# Designing a minibinder against a Halomonas DUF2383 protein

This site on a DUF2383 domain-containing protein from Halomonas mixes greasy and charged side chains across helices and loops. A binder has to cover nonpolar surface while leaving charges and backbone groups with a partner or access to water. Here an 89-residue helical minibinder takes on that problem. All structures and binding effects below are computed, with nothing measured.

Target sequence: MIDIKTLTLLPQNELLQASTLELKTWRRYRQLALRFLPYDAELSNRMTELGVACERRLEALRWAADNLGLGACVDLPALQDEPARAHPERFFVVDGATADQLLQEAMAAAMEAHRIARQLQAVNGTPELERPLLEYARQKQLECHILMESQTDQQKRA

Starting binder: SFDFDLDNPNLSPDDKELLKEAAIAAERLRGRRERRFPGDPDYKELIDLLEKIIAAATKDDEESRRRAPRYQREIERLVDKMLFRRRRR

Modelled complex:
Amino acid sequence: MIDIKTLTLLPQNELLQASTLELKTWRRYRQLALRFLPYDAELSNRMTELGVACERRLEALRWAADNLGLGACVDLPALQDEPARAHPERFFVVDGATADQLLQEAMAAAMEAHRIARQLQAVNGTPELERPLLEYARQKQLECHILMESQTDQQKRA
Amino acid sequence: SFDFDLDNPNLSPDDKELLKEAAIAAERLRGRRERRFPGDPDYKELIDLLEKIIAAATKDDEESRRRAPRYQREIERLVDKMLFRRRRR
């Protein structure tokens, strides 16, 4: 018996959902890297590394889609085109309270993204996506750990 | 460091706060450039763009206000170059 979730999660939908989530996450880290730059160069660099990891995951998802003949279904324009950003009005972080708040928000978003990644992995019925989705979910878990370390380091800064 | 008139009646409270934040950011970047990256042209360009935003806002004329979003886009492009595009190579 196939449950209704399995019947509605076609490989193109799984790939599109993961890619869309990852693009949103990439935009967040790119913005944080910019905003943290004057406040804390190391924190800015960590956000940059998280953003580069997002780009690599987007490439991995595109590669998985191409191997299934589904590349057109997940062709997102974001990395080649920098359209009008959904942008926060404030430019730069200048105090620790703001940095703490932004990291808390990023951590909450990363935890939700990891939960979604595990759901996609768990309900996937496409054998060719088993390893890509496993790796995707594992990397989202590591992302949460990196943000937790960043929160800890920011708190020690006082 | 920047010297501007915060009693300017054409500046909203939000504008004043933004200008204070831009000035703090420019000062921190200038100090970091002097201490860690002397002569770095990307840091110099970023600091110059922040100064242009502050100058545009304090002049409070329509041409200057039109230019401010352009400087903001240039800052975003420069920081992307500094942090992301170079790392991809």
């Amino acid at each position: 018996m196939i449950d209704i979730k399995t019947l509605t999660l076609l490989p193109q939908n799984e790939l599109l959902q993961a890619s869309t989530l990852e693009l949103k996450t990439w935009r967040r880290y790119r913005q944080l890297a910019l905003r943290f730059l004057p406040y804390d160069a190391e924190l800015s660099n960590r956000m940059t590394e998280l953003g580069v990891a997002c780009e690599r995951r987007l490439e991995a998802l595109r590669w998985a889609a191409d191997n299934l003949g589904l590349g057109a279904c997940v062709d997102l324009p974001a990395l080649q085109d920098e359209p009008a950003r959904a942008h926060p009005e404030r430019f730069f972080v200048v105090d620790g309270a703001t940095a703490d708040q932004l990291l808390q928000e990023a951590m909450a978003a990363a935890m939700e993204a990891h939960r979604i990644a595990r759901q996609l992995q768990a309900v996937n019925g496409t054998p060719e996506l088993e390893r890509p989705l496993l790796e995707y979910a594992r990397q989202k878990q590591l992302e949460c750990h990196i943000l937790m370390e960043s929160q800890t380091d920011q708190q020690k800064r006082a | 460091s920047f010297d501007f008139d915060l009693d300017n009646p054409n500046l909203s409270p939000d504008d004043k706060e933004l200008l204070k934040e831009a000035a703090i950011a420019a000062e921190r970047l200038r100090g970091r450039r002097e201490r860690r990256f002397p002569g770095d042209p990307d840091y110099k360009e970023l600091i110059d763009l922040l100064e242009k935003i502050i100058a545009a806002a304090t002049k409070d004329d329509e041409e200057s206000r039109r230019r401010a979003p352009r400087y903001q886009r240039e800052i975003e492009r420069l920081v992307d170059k500094m942090l992301f595009r170079r790392r991809r190579r």

Each mutant is built on and compared with the baseline, the best design so far. Residues belong to the binder unless labelled as the target's.

1. R28K+L50E+Q72T+I75R is predicted to diminish binding sharply. In the baseline, R28 hydrogen-bonds to the backbone of target V94, L50 rests on target F92, and Q72 and I75 lean against target F91. The mutant cannot be placed reliably. Putting charges against two aromatic rings is a plausible cause, though no substitution is tested alone.

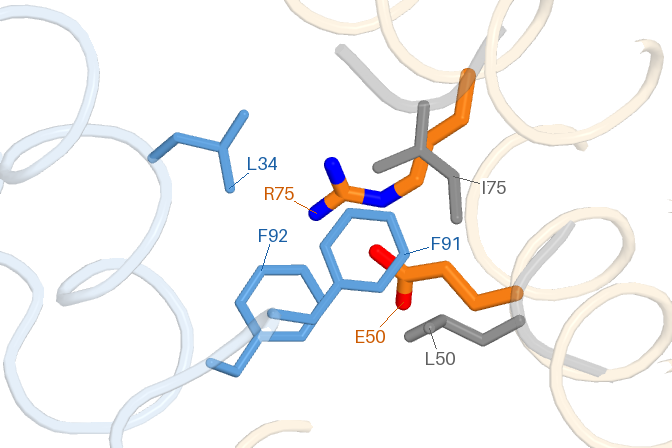
L50E+I75R overlaid on the baseline pose, with old side chains gray, new ones orange, and target L34, F91 and F92 blue. In every panel, a dashed line is a polar contact in that particular model; a bond that most other predictions lack is treated as absent in the text.

2. R28N brings a predicted gain and becomes the baseline. The long arginine reaches target V94, whereas the short asparagine hydrogen-bonds to the backbone of target P38. A compact amide may suit this spot better, even though L83 loses contact with target T48 and R87 loses its hydrogen bond to target N45.

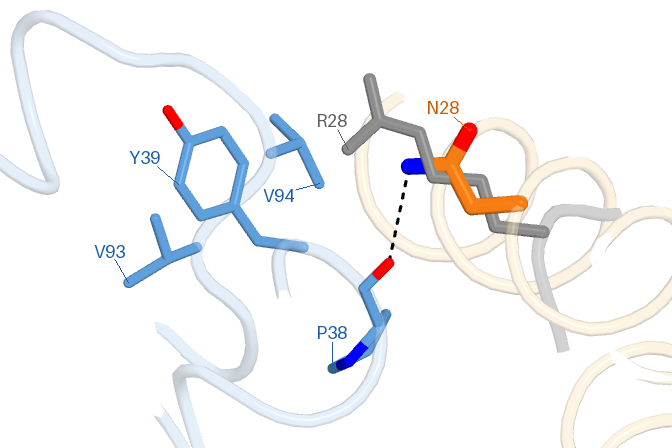
R28N with target P38, Y39, V93 and V94.

3. With E17W+F84I+R87Y, predicted affinity falls steeply. Beforehand, E17 only grazes target R90 and R87 has no lasting partner, but F84 lies against target R30 and T48. No dependable bound structure emerges, so the missing phenyl ring is only a suspect.

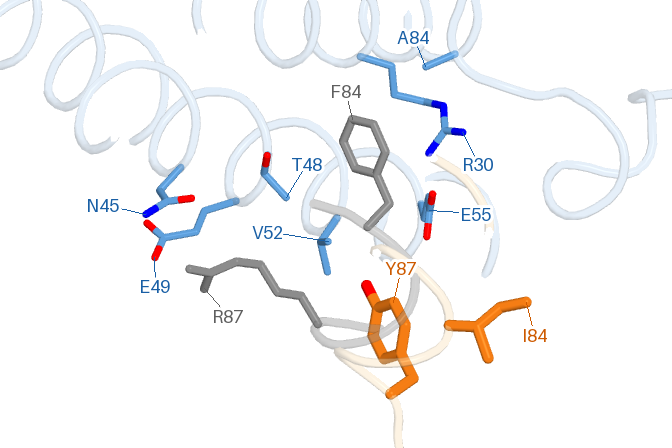
F84I+R87Y overlaid on the baseline pose, near target R30, T48 and V52.

4. R73Q scores below the baseline. It removes a positive charge from helix 3, but neither arginine nor glutamine holds a steady contact with the target, leaving the loss unexplained.

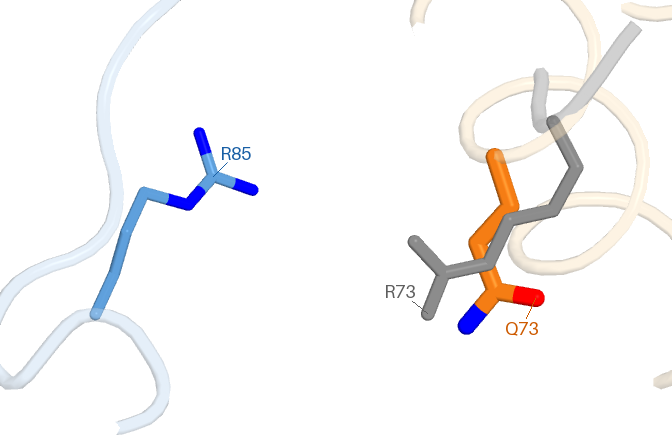
R73Q with target R85.

5. K20R leaves predicted binding about the same, so the baseline stands. This helix 1 position keeps its charge, and neither side chain consistently reaches the target.

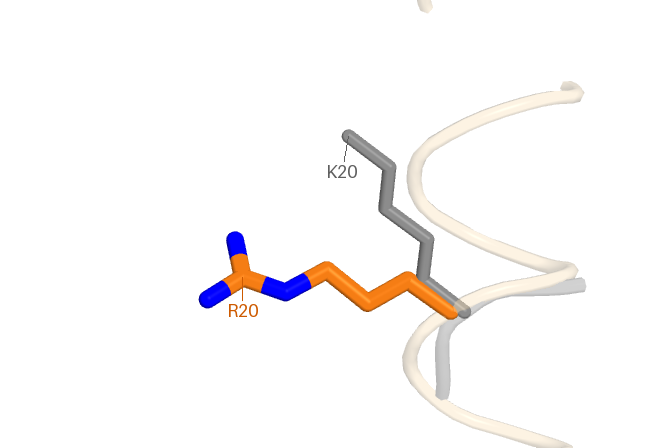
K20R, with no target residue close enough to show.

6. R67K+Q72K+R87A is predicted to boost binding, and all three helix 3 substitutions carry forward. Position 67 stays out of contact, K72 lies against target F91 as the glutamine did, and A87 brushes target T48 and V52 where arginine had no stable partner. Lysine's hydrocarbon stem may suit the ring, or alanine may fit more easily, but their contributions cannot be separated.

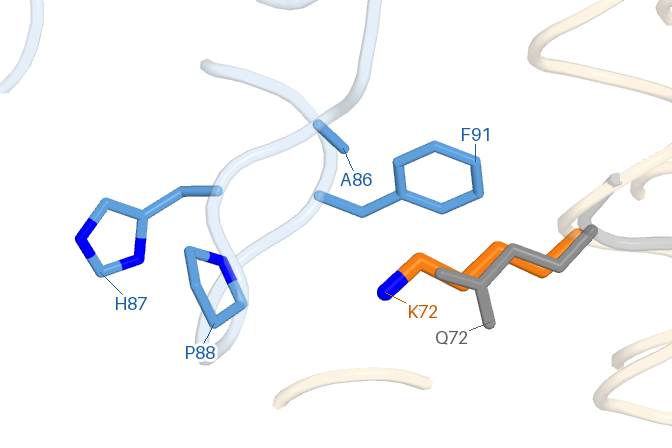
Q72K with target A86, H87, P88 and F91.

7. E21L+R36E+L83I gives a large predicted loss. The baseline has salt bridges from E21 to target R90 and from R36 to target E42, while L83 sits on target A33. Leucine cannot form the first bridge, and glutamate would face a like charge at the second. That could explain the result, but the mutant's placement is too uncertain to tell.

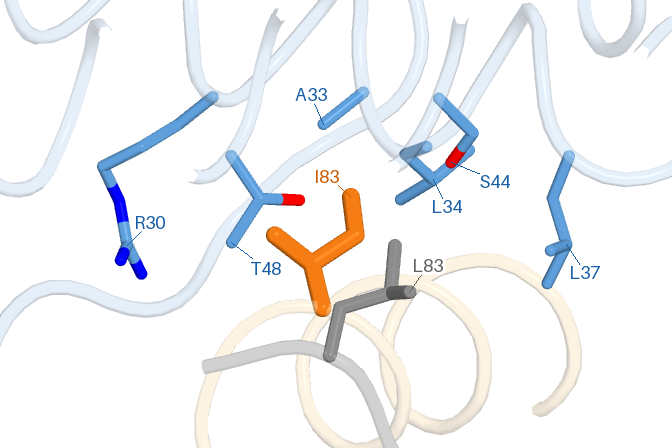
L83I overlaid on the baseline pose, near target A33, L37 and T48.

8. P41E+E62P+K67R+F84W scores far below the baseline. Only position 84 touches the target: tryptophan keeps target R30 and T48 but trades target A33 and A84 for G51 and V52. The links from N28 to target P38 and R36 to target E42 also disappear. The larger ring may shift the binder, although a new proline in helix 3 could also disturb it.

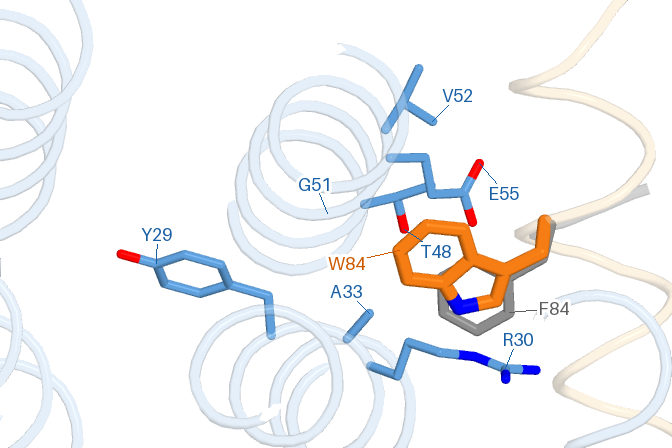
F84W with target R30, A33, T48, G51 and V52.

9. Predicted affinity rises with K20R+P69E+R73Q+E76A, making it the new baseline. E76 had touched target L34 and R85 and hydrogen-bonded to the backbone of target A86; the smaller A76 nestles against the target's A84, R85 and A86. Q73 removes a positive charge near target R85, R20 adds one near target R90, and position 69 remains out of contact. Elsewhere, E21 gains a hydrogen bond to the backbone of target F91, and L83 regains target T48. A closer fit to the loop may be responsible. Notably, R73Q was a predicted loss alone and K20R was neutral, so either context matters or their companions outweigh them.

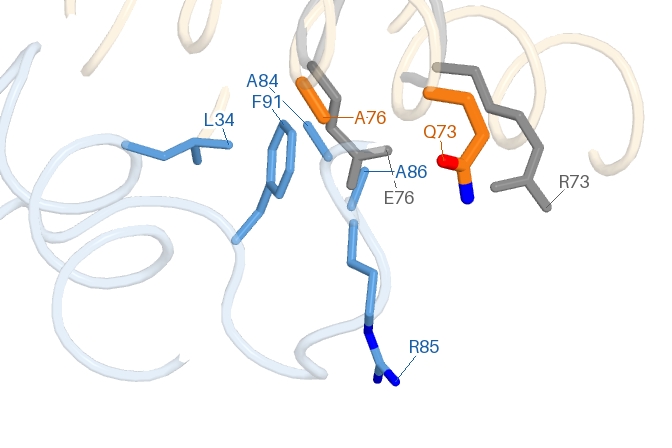
R73Q+E76A with target L34, A84, R85 and A86.

10. E21W+A25Y+I75W+A87N is predicted to diminish binding greatly. In the baseline, E21 pairs with target R90, A25 fits against target P38 and F92, I75 meets target F91 and F92, and A87 skims target T48 and V52. The mutant has no trustworthy bound arrangement, perhaps because three bulky aromatics crowd a closely fitted surface.

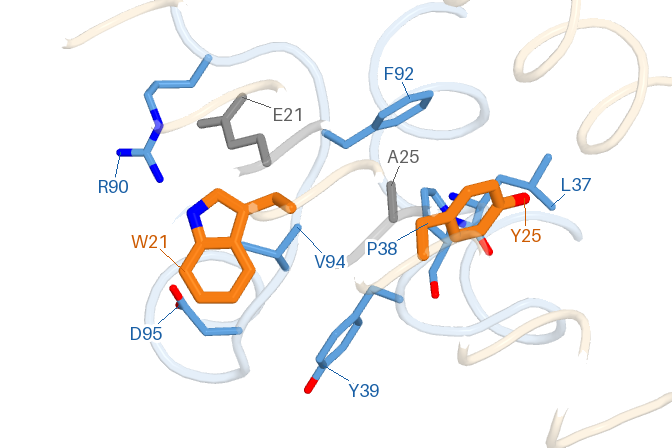
E21W+A25Y overlaid on the baseline pose, near target P38, R90 and F92.

11. For E17D+E21N+F84Y, the predicted loss is large. D17 preserves a salt bridge to target R90, while N21 gives up its own and hydrogen-bonds to the backbone of target F91 and F92. Y84 adds a hydrogen bond to the backbone of target R30 but leaves target A33, and both K72 and I75 come off target F91. Extra hydrogen bonds apparently cannot repay the lost packing and charge pairing.

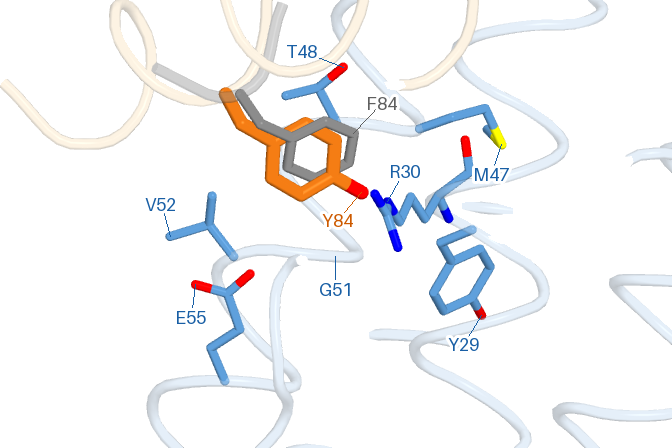
F84Y with target R30, T48, G51 and V52.

12. A26H+Y43M+A55E scores below the baseline. Y43 lightly touches target L37, but none of the three new side chains engages the target. L29 picks up target L37, while R36 loses its bridge to target E42 and I75 loses target F92. The effect may be indirect, through the way the binder's helices settle together.

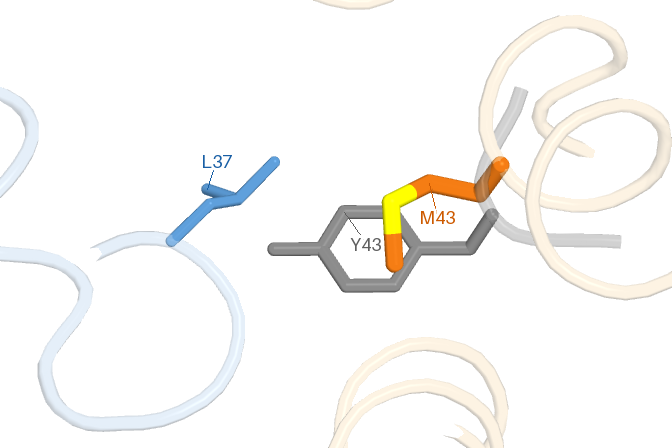
Y43M with target L37.

13. Under L46V+L50K+V79E, predicted affinity falls a long way. L46 makes only glancing contact with target L37, but L50 covers target F92 and V79 covers target L34 and L37. No convincing complex is modelled. As in mutant 1, the likely cost is placing charges where nonpolar side chains meet.

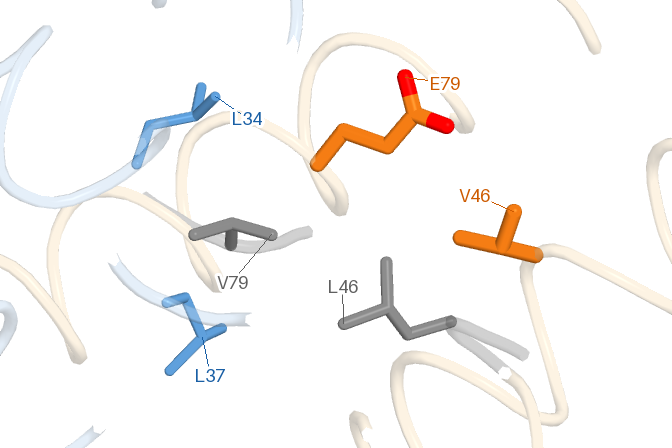
L46V+V79E overlaid on the baseline pose, near target L34 and L37.

14. F84L alone produces a large predicted loss. Phenylalanine spans target R30, A33, T48, G51 and V52, whereas leucine merely grazes target L79. The bridge from R36 to target E42 goes too, as does the packing of A76 and D80 on target A84. Being hydrophobic seems insufficient here. The site appears to prefer a plain phenyl ring, consistent with the mutants carrying isoleucine, tryptophan and tyrosine.

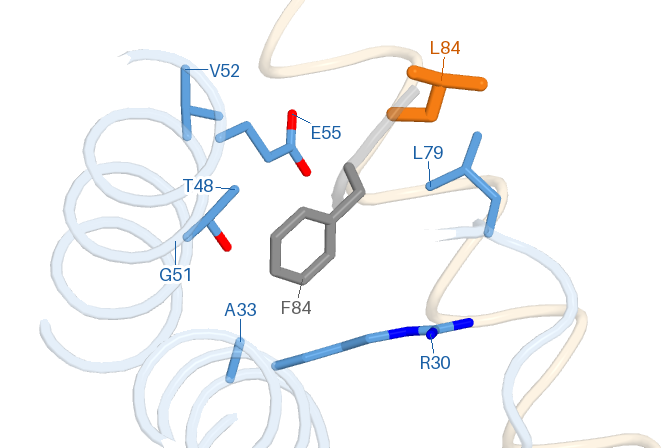
F84L with target R30, A33, T48, V52 and L79.

15. R32I is predicted to diminish binding. From helix 1, arginine hydrogen-bonds to the backbone of target L37 and P38 and rests against target A41. Isoleucine only brushes the first two, and its side chain cannot donate hydrogen bonds, which probably accounts for the loss.

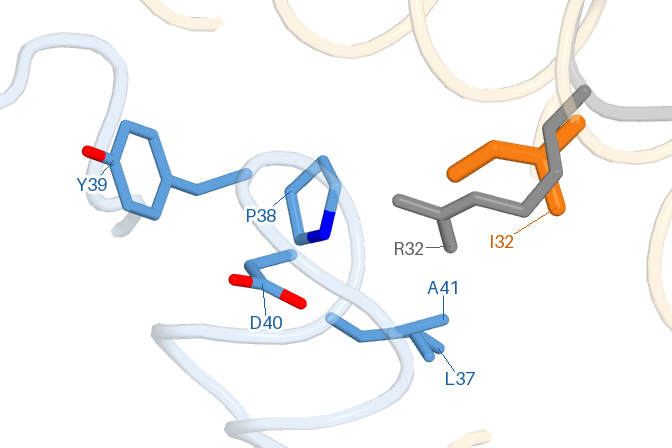
R32I with target L37, P38 and A41.

16. A25V+Y43F+Q73K+L83F scores far below the baseline. Y43 and Q73 have only marginal contacts, but A25 sits against target P38 and F92, and L83 against target A33 and T48. Enlarging both may overfill the interface, though without a reliable model of the complex this remains a guess.

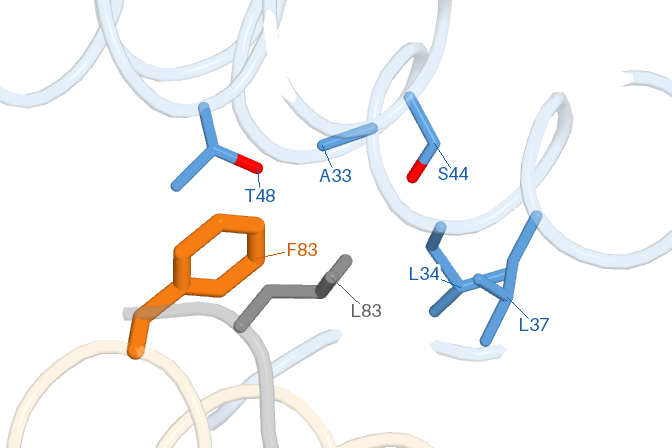
L83F overlaid on the baseline pose, near target A33, L37 and T48.

The best design is mutant 9, which carries K20R+R28N+R67K+P69E+Q72K+R73Q+E76A+R87A relative to the start. It scores far above the starting binder, and its interface is predicted with confidence.

Final binder: SFDFDLDNPNLSPDDKELLREAAIAAENLRGRRERRFPGDPDYKELIDLLEKIIAAATKDDEESRRKAERYKQEIARLVDKMLFRRARR

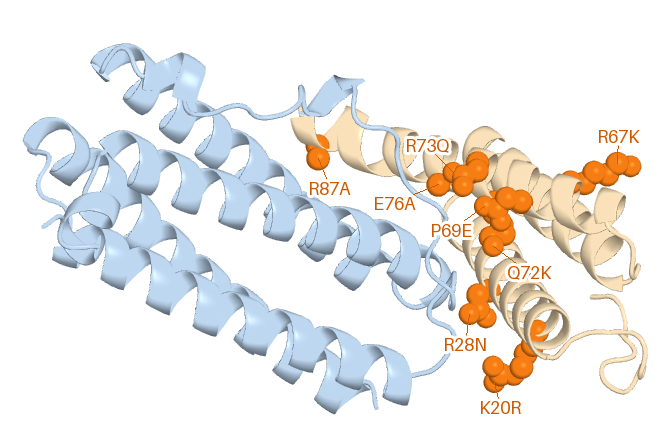
The final complex, with the target pale blue, the binder pale orange, and side chains that differ from the start as orange spheres.

The predictions favor a closely fitted nonpolar centre. The clearest preference is phenylalanine at 84, lying across the target's helices. L50, I75 and K72 cover the target's F91 and F92 between them, V79 meets target L34 and L37, and L83 meets target A33 and T48. Alanine serves at 25 and 76, although support for these positions, unlike 84, comes only from combined substitutions.

Around that centre, the predictions favor side chains that donate hydrogen bonds to the target's backbone near P38, namely N28 and R32, each supported by a single substitution. Complementary charges complete the modelled rim: E17 and E21 with target R90, R36 with target E42, D80 with target R30, and R88 with target E55. They argue against charges at 50, 75 and 79, extra bulk at 25, 75 and 83, breaking the rim's salt bridges, and replacing F84 even with a close chemical relative.